# Side-chain swaps in a nanobody against a bacterial nucleotidyltransferase

Target, a bacterial nucleotidyltransferase: MAGDQPSPLDTASAQVLRELAVRYGVRDIRVFGSRSRGDARPDSDLDLLVRVDYERGVGRRLVRFCLEASRLLGLRVDVVTERSLDPTLHARILREARALP

Starting nanobody (both chains are numbered sequentially): QVQLVESGGGLVQAGGSLRLSCAASGFTFSSSTFYWYRQAPGKEREWVAAIIIITGITRYADSVKGRFTISRDNAKNTVYLQMNSLKPEDTAVYYCNVRIYTGNLDFESYWGQGTQVTVSA

Structure prediction before any mutation:
Amino acid sequence: MAGDQPSPLDTASAQVLRELAVRYGVRDIRVFGSRSRGDARPDSDLDLLVRVDYERGVGRRLVRFCLEASRLLGLRVDVVTERSLDPTLHARILREARALP
Amino acid sequence: QVQLVESGGGLVQAGGSLRLSCAASGFTFSSSTFYWYRQAPGKEREWVAAIIIITGITRYADSVKGRFTISRDNAKNTVYLQMNSLKPEDTAVYYCNVRIYTGNLDFESYWGQGTQVTVSA
């Protein structure tokens, strides 16, 4: 593992996520987990840390974001927010999270 | 019943080209991602290339970038691997693998039987 590793996601996939983010009100997408550490398989899950505005309907919008991202990228997409993070995992996830390319 | 039938393998001299095909049936083609893997004798299976059918997004292992091209023909439910500038180290059994999105963030995975590619010096 090194700080000069290749991007955690290809640019075409990153663009898909940006377009979905606008549609579903998701901001500041970062990748964590195996893809940020560089030990992912090609079919490994895509773990995303995101920010959202906590308003009515945000849960439904996040579910729809995950379902569409998974369909369009062919990977299981799991999304967390800082508010939803288990405190025991919080520091690790923030440390390894990387911006979309 | 999901079926994947690989074809196109064979013997070729270094510098040559081959095109592998993976003909698919038994599932919704557009809901899937296809992978090519390869396994040389005595080595672990390694990923080569991937294509997401609905978007056409492709990815490649570093060892094959610029030499191999994965593509799809939606009308024929078929995925191809065009292999150019072949090297002896590309010698392996090549496997087609599909991950099919089944909804609710779930995927099912299926493998073909493999096709031999042999690149002579």
């Amino acid at each position: 593992m090194a700080g000069d590793q290749p991007s955690p996601l290809d640019t075409a996939s990153a663009q898909v996520l940006r377009e979905l983010a606008v549609r579903y009100g998701v901001r500041d997408i970062r990748v964590f987990g195996s893809r940020s550490r560089g030990d992912a398989r090609p079919d490994s899950d895509l773990d995303l840390l995101v920010r959202v505005d906590y308003e009515r309907g945000v849960g439904r919008r996040l579910v729809r974001f995950c379902l569409e991202a998974s369909r369009l990228l062919g990977l299981r997409v799991d999304v967390v927010t800082e508010r939803s993070l288990d405190p025991t995992l919080h520091a690790r996830i923030l440390r390894e999270a990387r911006a979309l390319p | 019943q999901v079926q994947l039938v690989e074809s196109g393998g064979g013997l070729v001299q270094a510098g040559g080209s081959l095109r592998l095909s993976c003909a698919a049936s038994g599932f919704t083609f557009s809901s899937s991602t296809f992978y090519w893997y390869r396994q040389a004798p005595g080595k672990e299976r390694e990923w080569v290339a991937a294509i997401i059918i609905i978007t056409g997004i492709t990815r490649y292992a570093d060892s094959v970038k610029g030499r191999f091209t994965i593509s799809r023909d939606n009308a024929k439910n078929t995925v191809y691997l065009q292999m150019n500038s072949l090297k002896p180290e590309d010698t392996a059994v090549y496997y087609c693998n599909v991950r099919i999105y089944t909804g609710n963030l779930d995927f099912e995975s299926y493998w073909g039987q493999g096709t031999q590619v042999t690149v002579s010096a």

Nothing here is measured in a lab: every structure and every outcome is a computed prediction.

## R59K

The interaction made by the R59K candidate is predicted to gain strength over the starting design. Binder position 59, in CDR2, forms a salt bridge with target D10 as either arginine or lysine. Lysine's smaller charged tip may suit this loop aspartate better, but the unchanged contact doesn't explain the gain. K59 is carried forward.

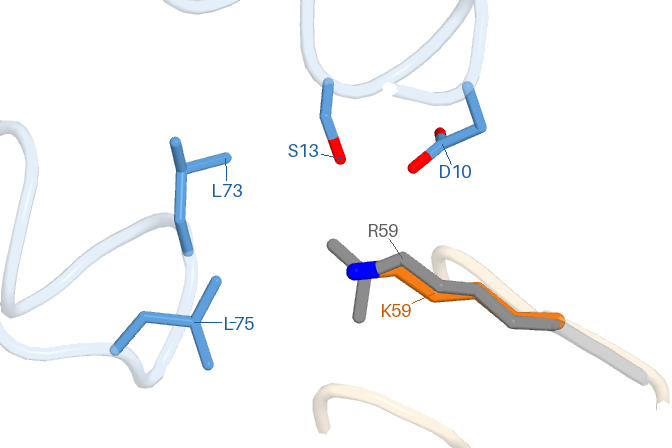
R59K near target D10, S13, L73 and L75, with the old side chain in gray, the new one in orange and target residues in blue. Only one of the repeated predictions is pictured each time, with dashes for its possible hydrogen bonds; only those that persist from model to model count as bonds in the text.

## I57N

The I57N candidate is predicted to bind much less strongly than the best design so far. Binder I57, in CDR2, rests against A12 on a target helix, and with asparagine the complex can't be modelled reliably. Alanine's methyl group offers an amide nothing to hydrogen-bond with, so this spot probably needs a nonpolar partner.

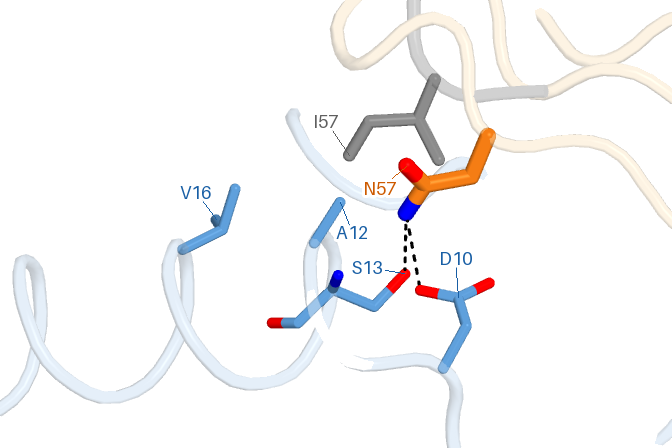
I57N with target D10, A12, S13 and V16.

## F107S

There is reason to expect that F107S makes binding much weaker. The ring of binder F107, in CDR3, lies across target S70 and the G74, L75 and R76 loop. The serine candidate has no dependable placement on the target. Glycine leaves the loop's backbone exposed, which suits a flat ring, and serine presumably covers far too little of that surface.

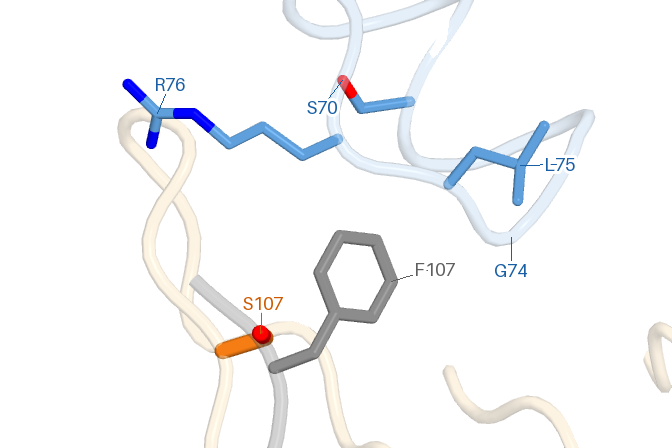
F107S with target S70, G74, L75 and R76.

## T33D

Compared with the best design so far, the binder carrying T33D shows a large predicted loss of affinity. Binder T33, in CDR1, only grazes target G74, yet aspartate leaves the binding arrangement uncertain. One plausible cause is a negative charge partly shielded from water beside the target's backbone carbonyls. A residue that contributes little contact can still be a costly place for a charge.

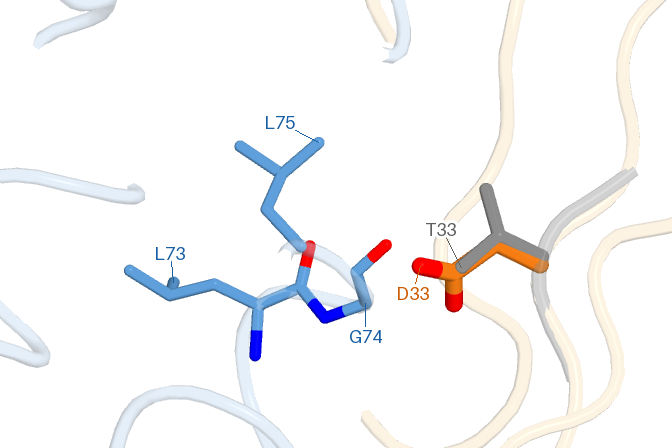
T33D laid onto the earlier design's pose, with target L73, G74 and L75.

## Y35H

With Y35H, the modelled interaction loses strength against the best design so far. Binder Y35, in CDR1, sits against target loop residue P42, while histidine only brushes it. Binder R99 also loses its hydrogen bond to the backbone of target G74. Aromatic rings pair well with proline, but histidine's smaller, more polar ring seems unable to cover it as tyrosine does.

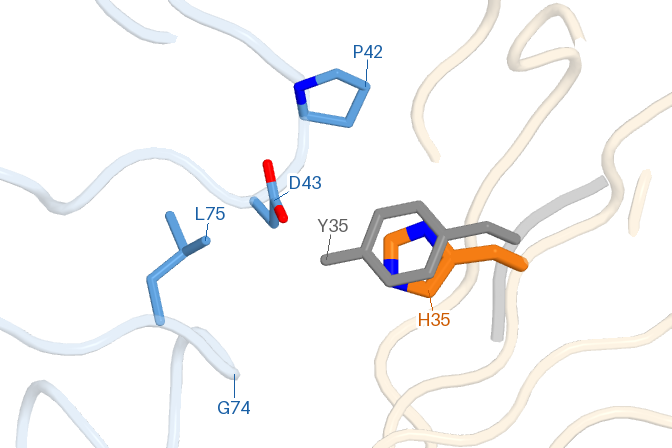
Y35H with target P42, D43, G74 and L75.

## Y35L

The Y35L candidate is also expected to bind less strongly than the best design so far. Like histidine, leucine keeps only marginal contact with target P42. Being hydrophobic is apparently not enough, and the two swaps together point to tyrosine's reach and broad face as the useful features.

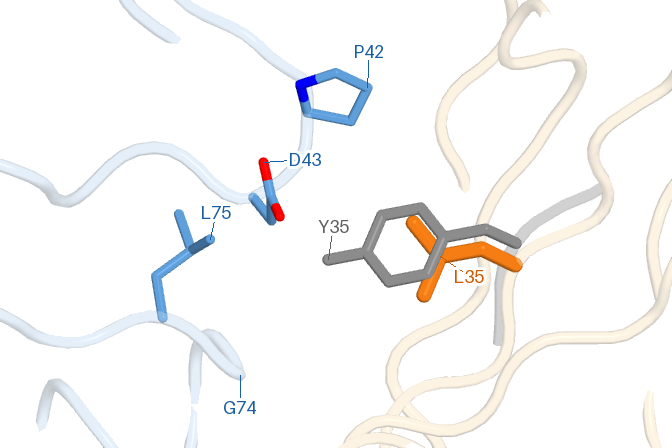
Y35L with target P42, D43, G74 and L75.

## L105M

The prediction for L105M is stronger binding. Binder L105, in CDR3, touches target helix residues C66 and L67 and loop residue R76, to which it also makes a backbone hydrogen bond. Methionine keeps those side-chain contacts and extends to target S70, although the hydrogen bond no longer appears.

A longer, unbranched side chain can probably settle along the helix more closely than forked leucine. M105 is carried forward with K59.

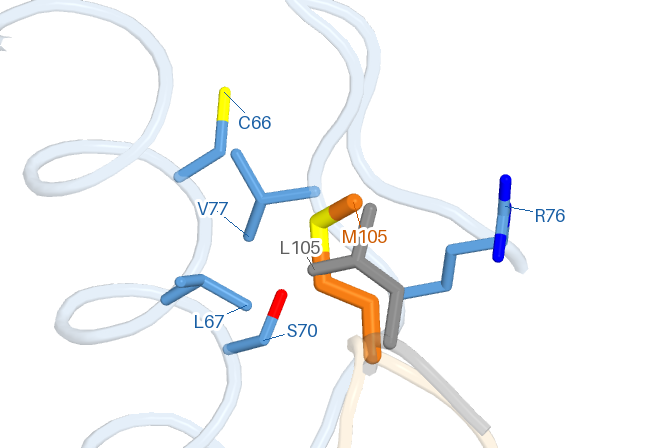
L105M with target C66, L67, S70, R76 and V77.

## I54E

Relative to the best design so far, I54E brings a large drop in computed affinity. Binder I54, in CDR2, leans on target helix residue L72. Glutamate still touches L72 and adds a salt bridge with target R71, which looks attractive on paper. However, exposed salt bridges often earn little, and this one likely fails to repay the loss of isoleucine's close nonpolar fit.

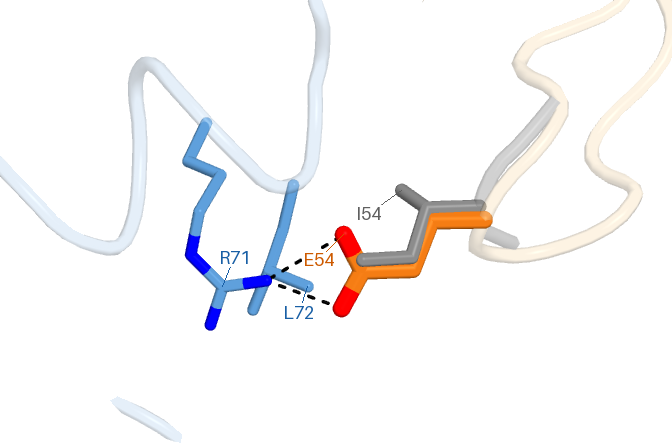
I54E with target R71 and L72.

## I54Y

The interaction made by I54Y is predicted to fall far below that of the best design so far. Tyrosine stays in contact with target L72, so the contacts alone don't account for the loss. Taken with the glutamate result, it suggests that binder position 54 wants isoleucine's compact, branched hydrocarbon shape.

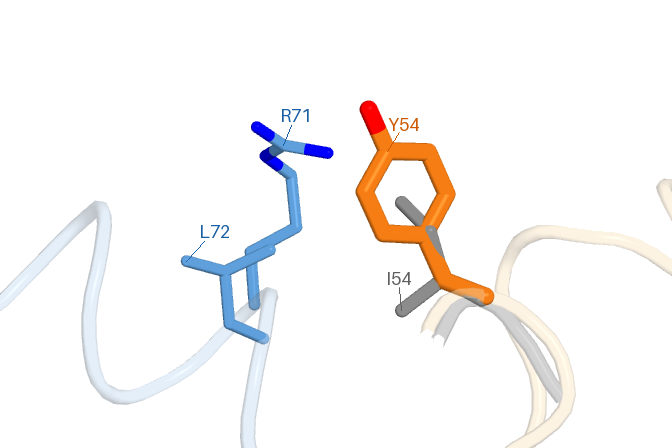
I54Y with target R71 and L72.

## T55M

The T55M candidate is predicted to bind about as strongly as the best design so far. At binder position 55, in CDR2, both threonine and methionine lie against target L72, and the extra length finds no new partner. Elsewhere, binder K59 ends up near target R35, another positive charge, which might offset a small benefit. T55 stays.

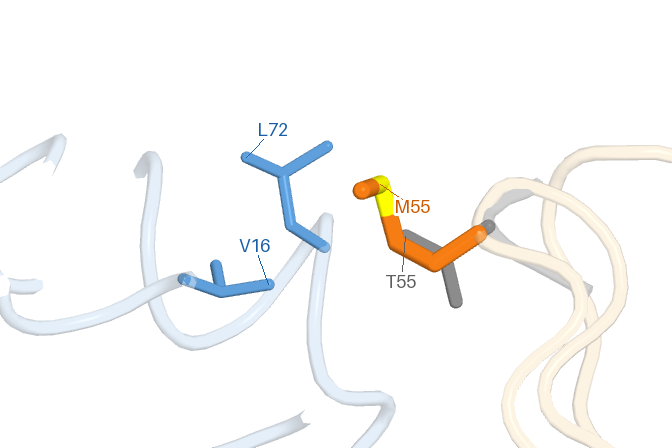
T55M with target V16 and L72.

## M105Y

There is reason to expect weaker binding from M105Y. Tyrosine in this CDR3 position keeps target C66, L67 and R76 but gives up S70, the contact methionine had added. Both leucine and tyrosine miss S70 and fare worse than methionine, which suggests that flexibility matters more here than bulk.

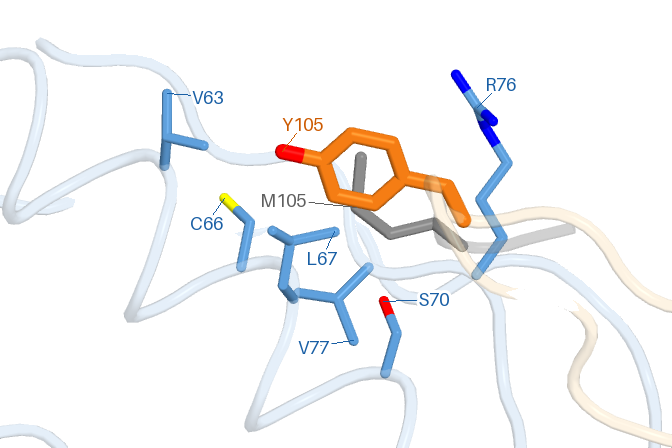
M105Y with target V63, C66, L67, S70, R76 and V77.

## R99G

Against the best design so far, the binder carrying R99G shows a steep predicted loss of affinity. Binder R99, in CDR3, lies against target D43, whereas glycine makes no consistent contact. Binder F107 also loses target R76, and binder K59 comes close to the like charge of target R35. A new hydrogen bond from binder T55 to the backbone of target L72 doesn't make up the difference.

Removing the arginine probably opens a gap beside an acidic target residue, and glycine may also loosen CDR3.

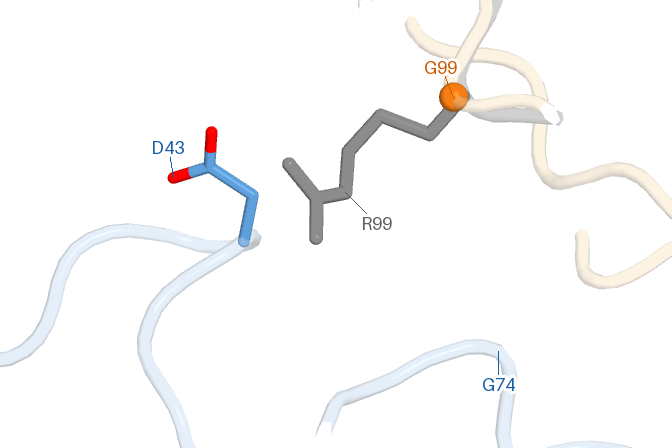
R99G with target D43 and G74.

## T55A

The modelled interaction loses strength with T55A, compared with the best design so far. Alanine hardly reaches target L72, which threonine contacts well. Binder K59 again approaches target R35, but that also happens with T55M at no net cost. The likelier explanation is that position 55 needs enough side chain to meet L72.

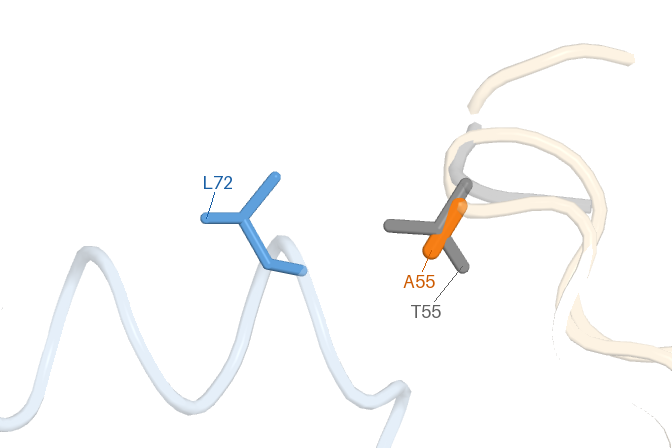
T55A with target L72.

## Y35R

The Y35R candidate is expected to bind far less strongly than the best design so far. Tyrosine's contact with target P42 gives way to a complex with no trustworthy geometry. Arginine has the length that histidine and leucine lack, but a flexible, charged chain seems a poor substitute for a ring against proline, even with target D43 nearby.

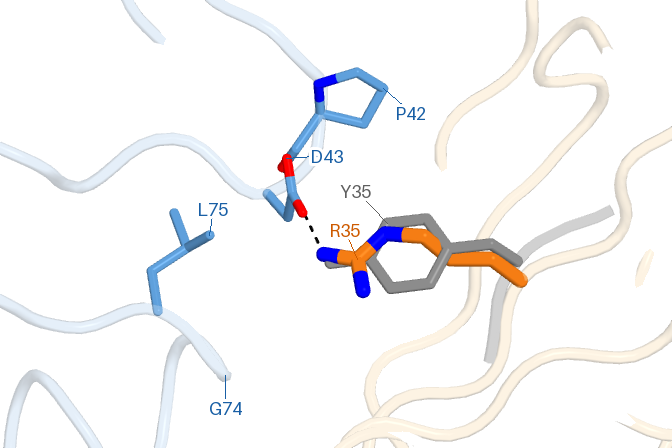
Y35R with target P42, D43, G74 and L75.

## F107I

Predictions point to much weaker binding with F107I. In the best design so far, binder F107 covers target G74, L75 and R76, and with isoleucine no reliable docking emerges. Isoleucine keeps the position hydrophobic, but its branched shape probably can't lie along the loop as a ring does.

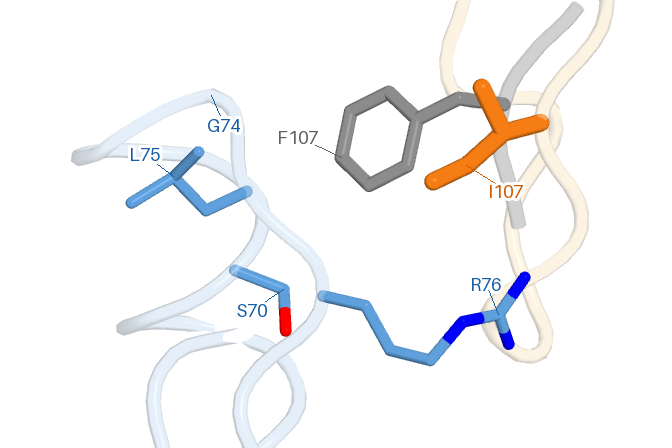
F107I with target S70, G74, L75 and R76.

## F107P

Computed affinity for the F107P binder is far below that of the best design so far. The ring over target G74, L75 and R76 is gone, and the binder's position becomes uncertain. Proline's ring is small and not aromatic, and it restricts the backbone, so it may distort CDR3 as well as leave the loop uncovered.

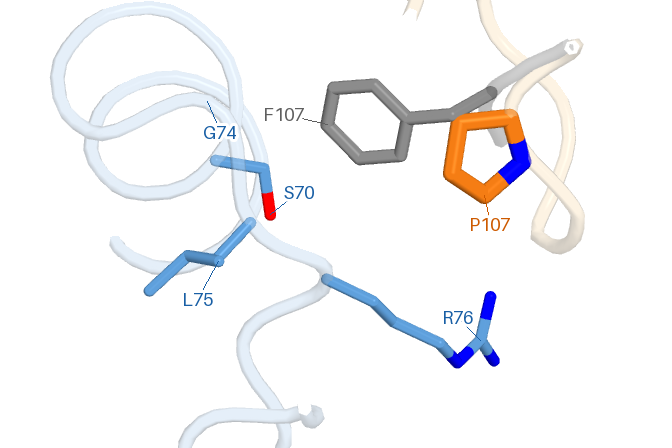
F107P laid onto the earlier design's pose, with target S70, G74, L75 and R76.

## F107L

The interaction made by F107L is predicted to be much weaker than that of the best design so far. Leucine is often a mild replacement for phenylalanine, yet here it yields no convincing complex to show whether target G74, L75 and R76 stay covered. Serine, isoleucine, proline and leucine all fare badly, so the flat aromatic face is probably what counts.

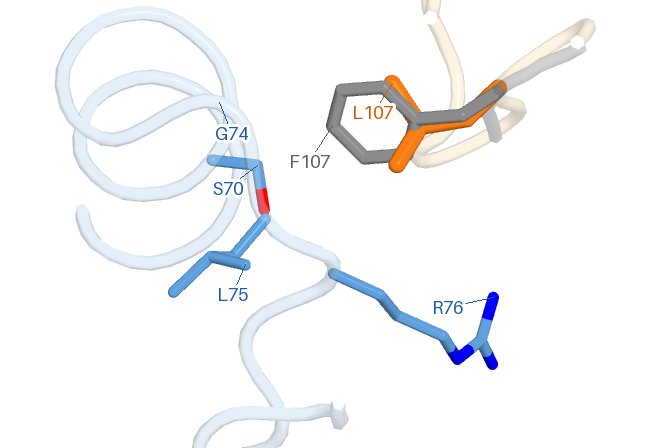
F107L with target S70, G74, L75 and R76.

## The best design overall

The best design is R59K/L105M, which has a confidently modelled interface and is predicted to bind more strongly than the starting nanobody.

Its sequence: QVQLVESGGGLVQAGGSLRLSCAASGFTFSSSTFYWYRQAPGKEREWVAAIIIITGITKYADSVKGRFTISRDNAKNTVYLQMNSLKPEDTAVYYCNVRIYTGNMDFESYWGQGTQVTVSA

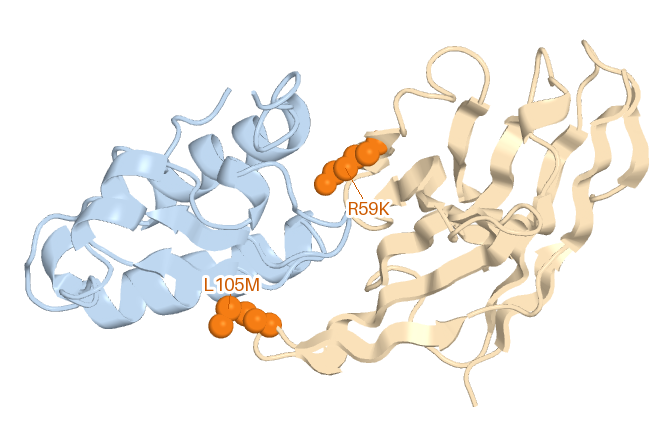
The whole final complex, with the target in pale blue, the binder in pale orange and the side chains that differ from the start as orange spheres.

## What this target wants from a binder

The predictions favor nonpolar side chains shaped to the target surface from C66 to R76. In CDR3, that means phenylalanine at 107 over target G74, L75 and R76, and flexible methionine at 105 along target C66, L67 and S70. In CDR2, it means isoleucine at 54 against target L72, with threonine or methionine beside it at 55.

Elsewhere, they favor binder Y35 against target P42, I57 against target A12, R99 beside target D43, and lysine over arginine at 59 opposite target D10. The final model also pairs binder W47 with target P42, I52 with target L73 and Y101 with target R71, and has a salt bridge from binder D106 to target R76. None of those binder positions is swapped here, so their preferences remain open.

The predictions argue against giving up the rings at binder positions 35 and 107, cutting back 55 or 99, and putting tyrosine at 54 or 105. They also disfavor aspartate at 33, asparagine at 57 and glutamate at 54, even though that glutamate gains a salt bridge.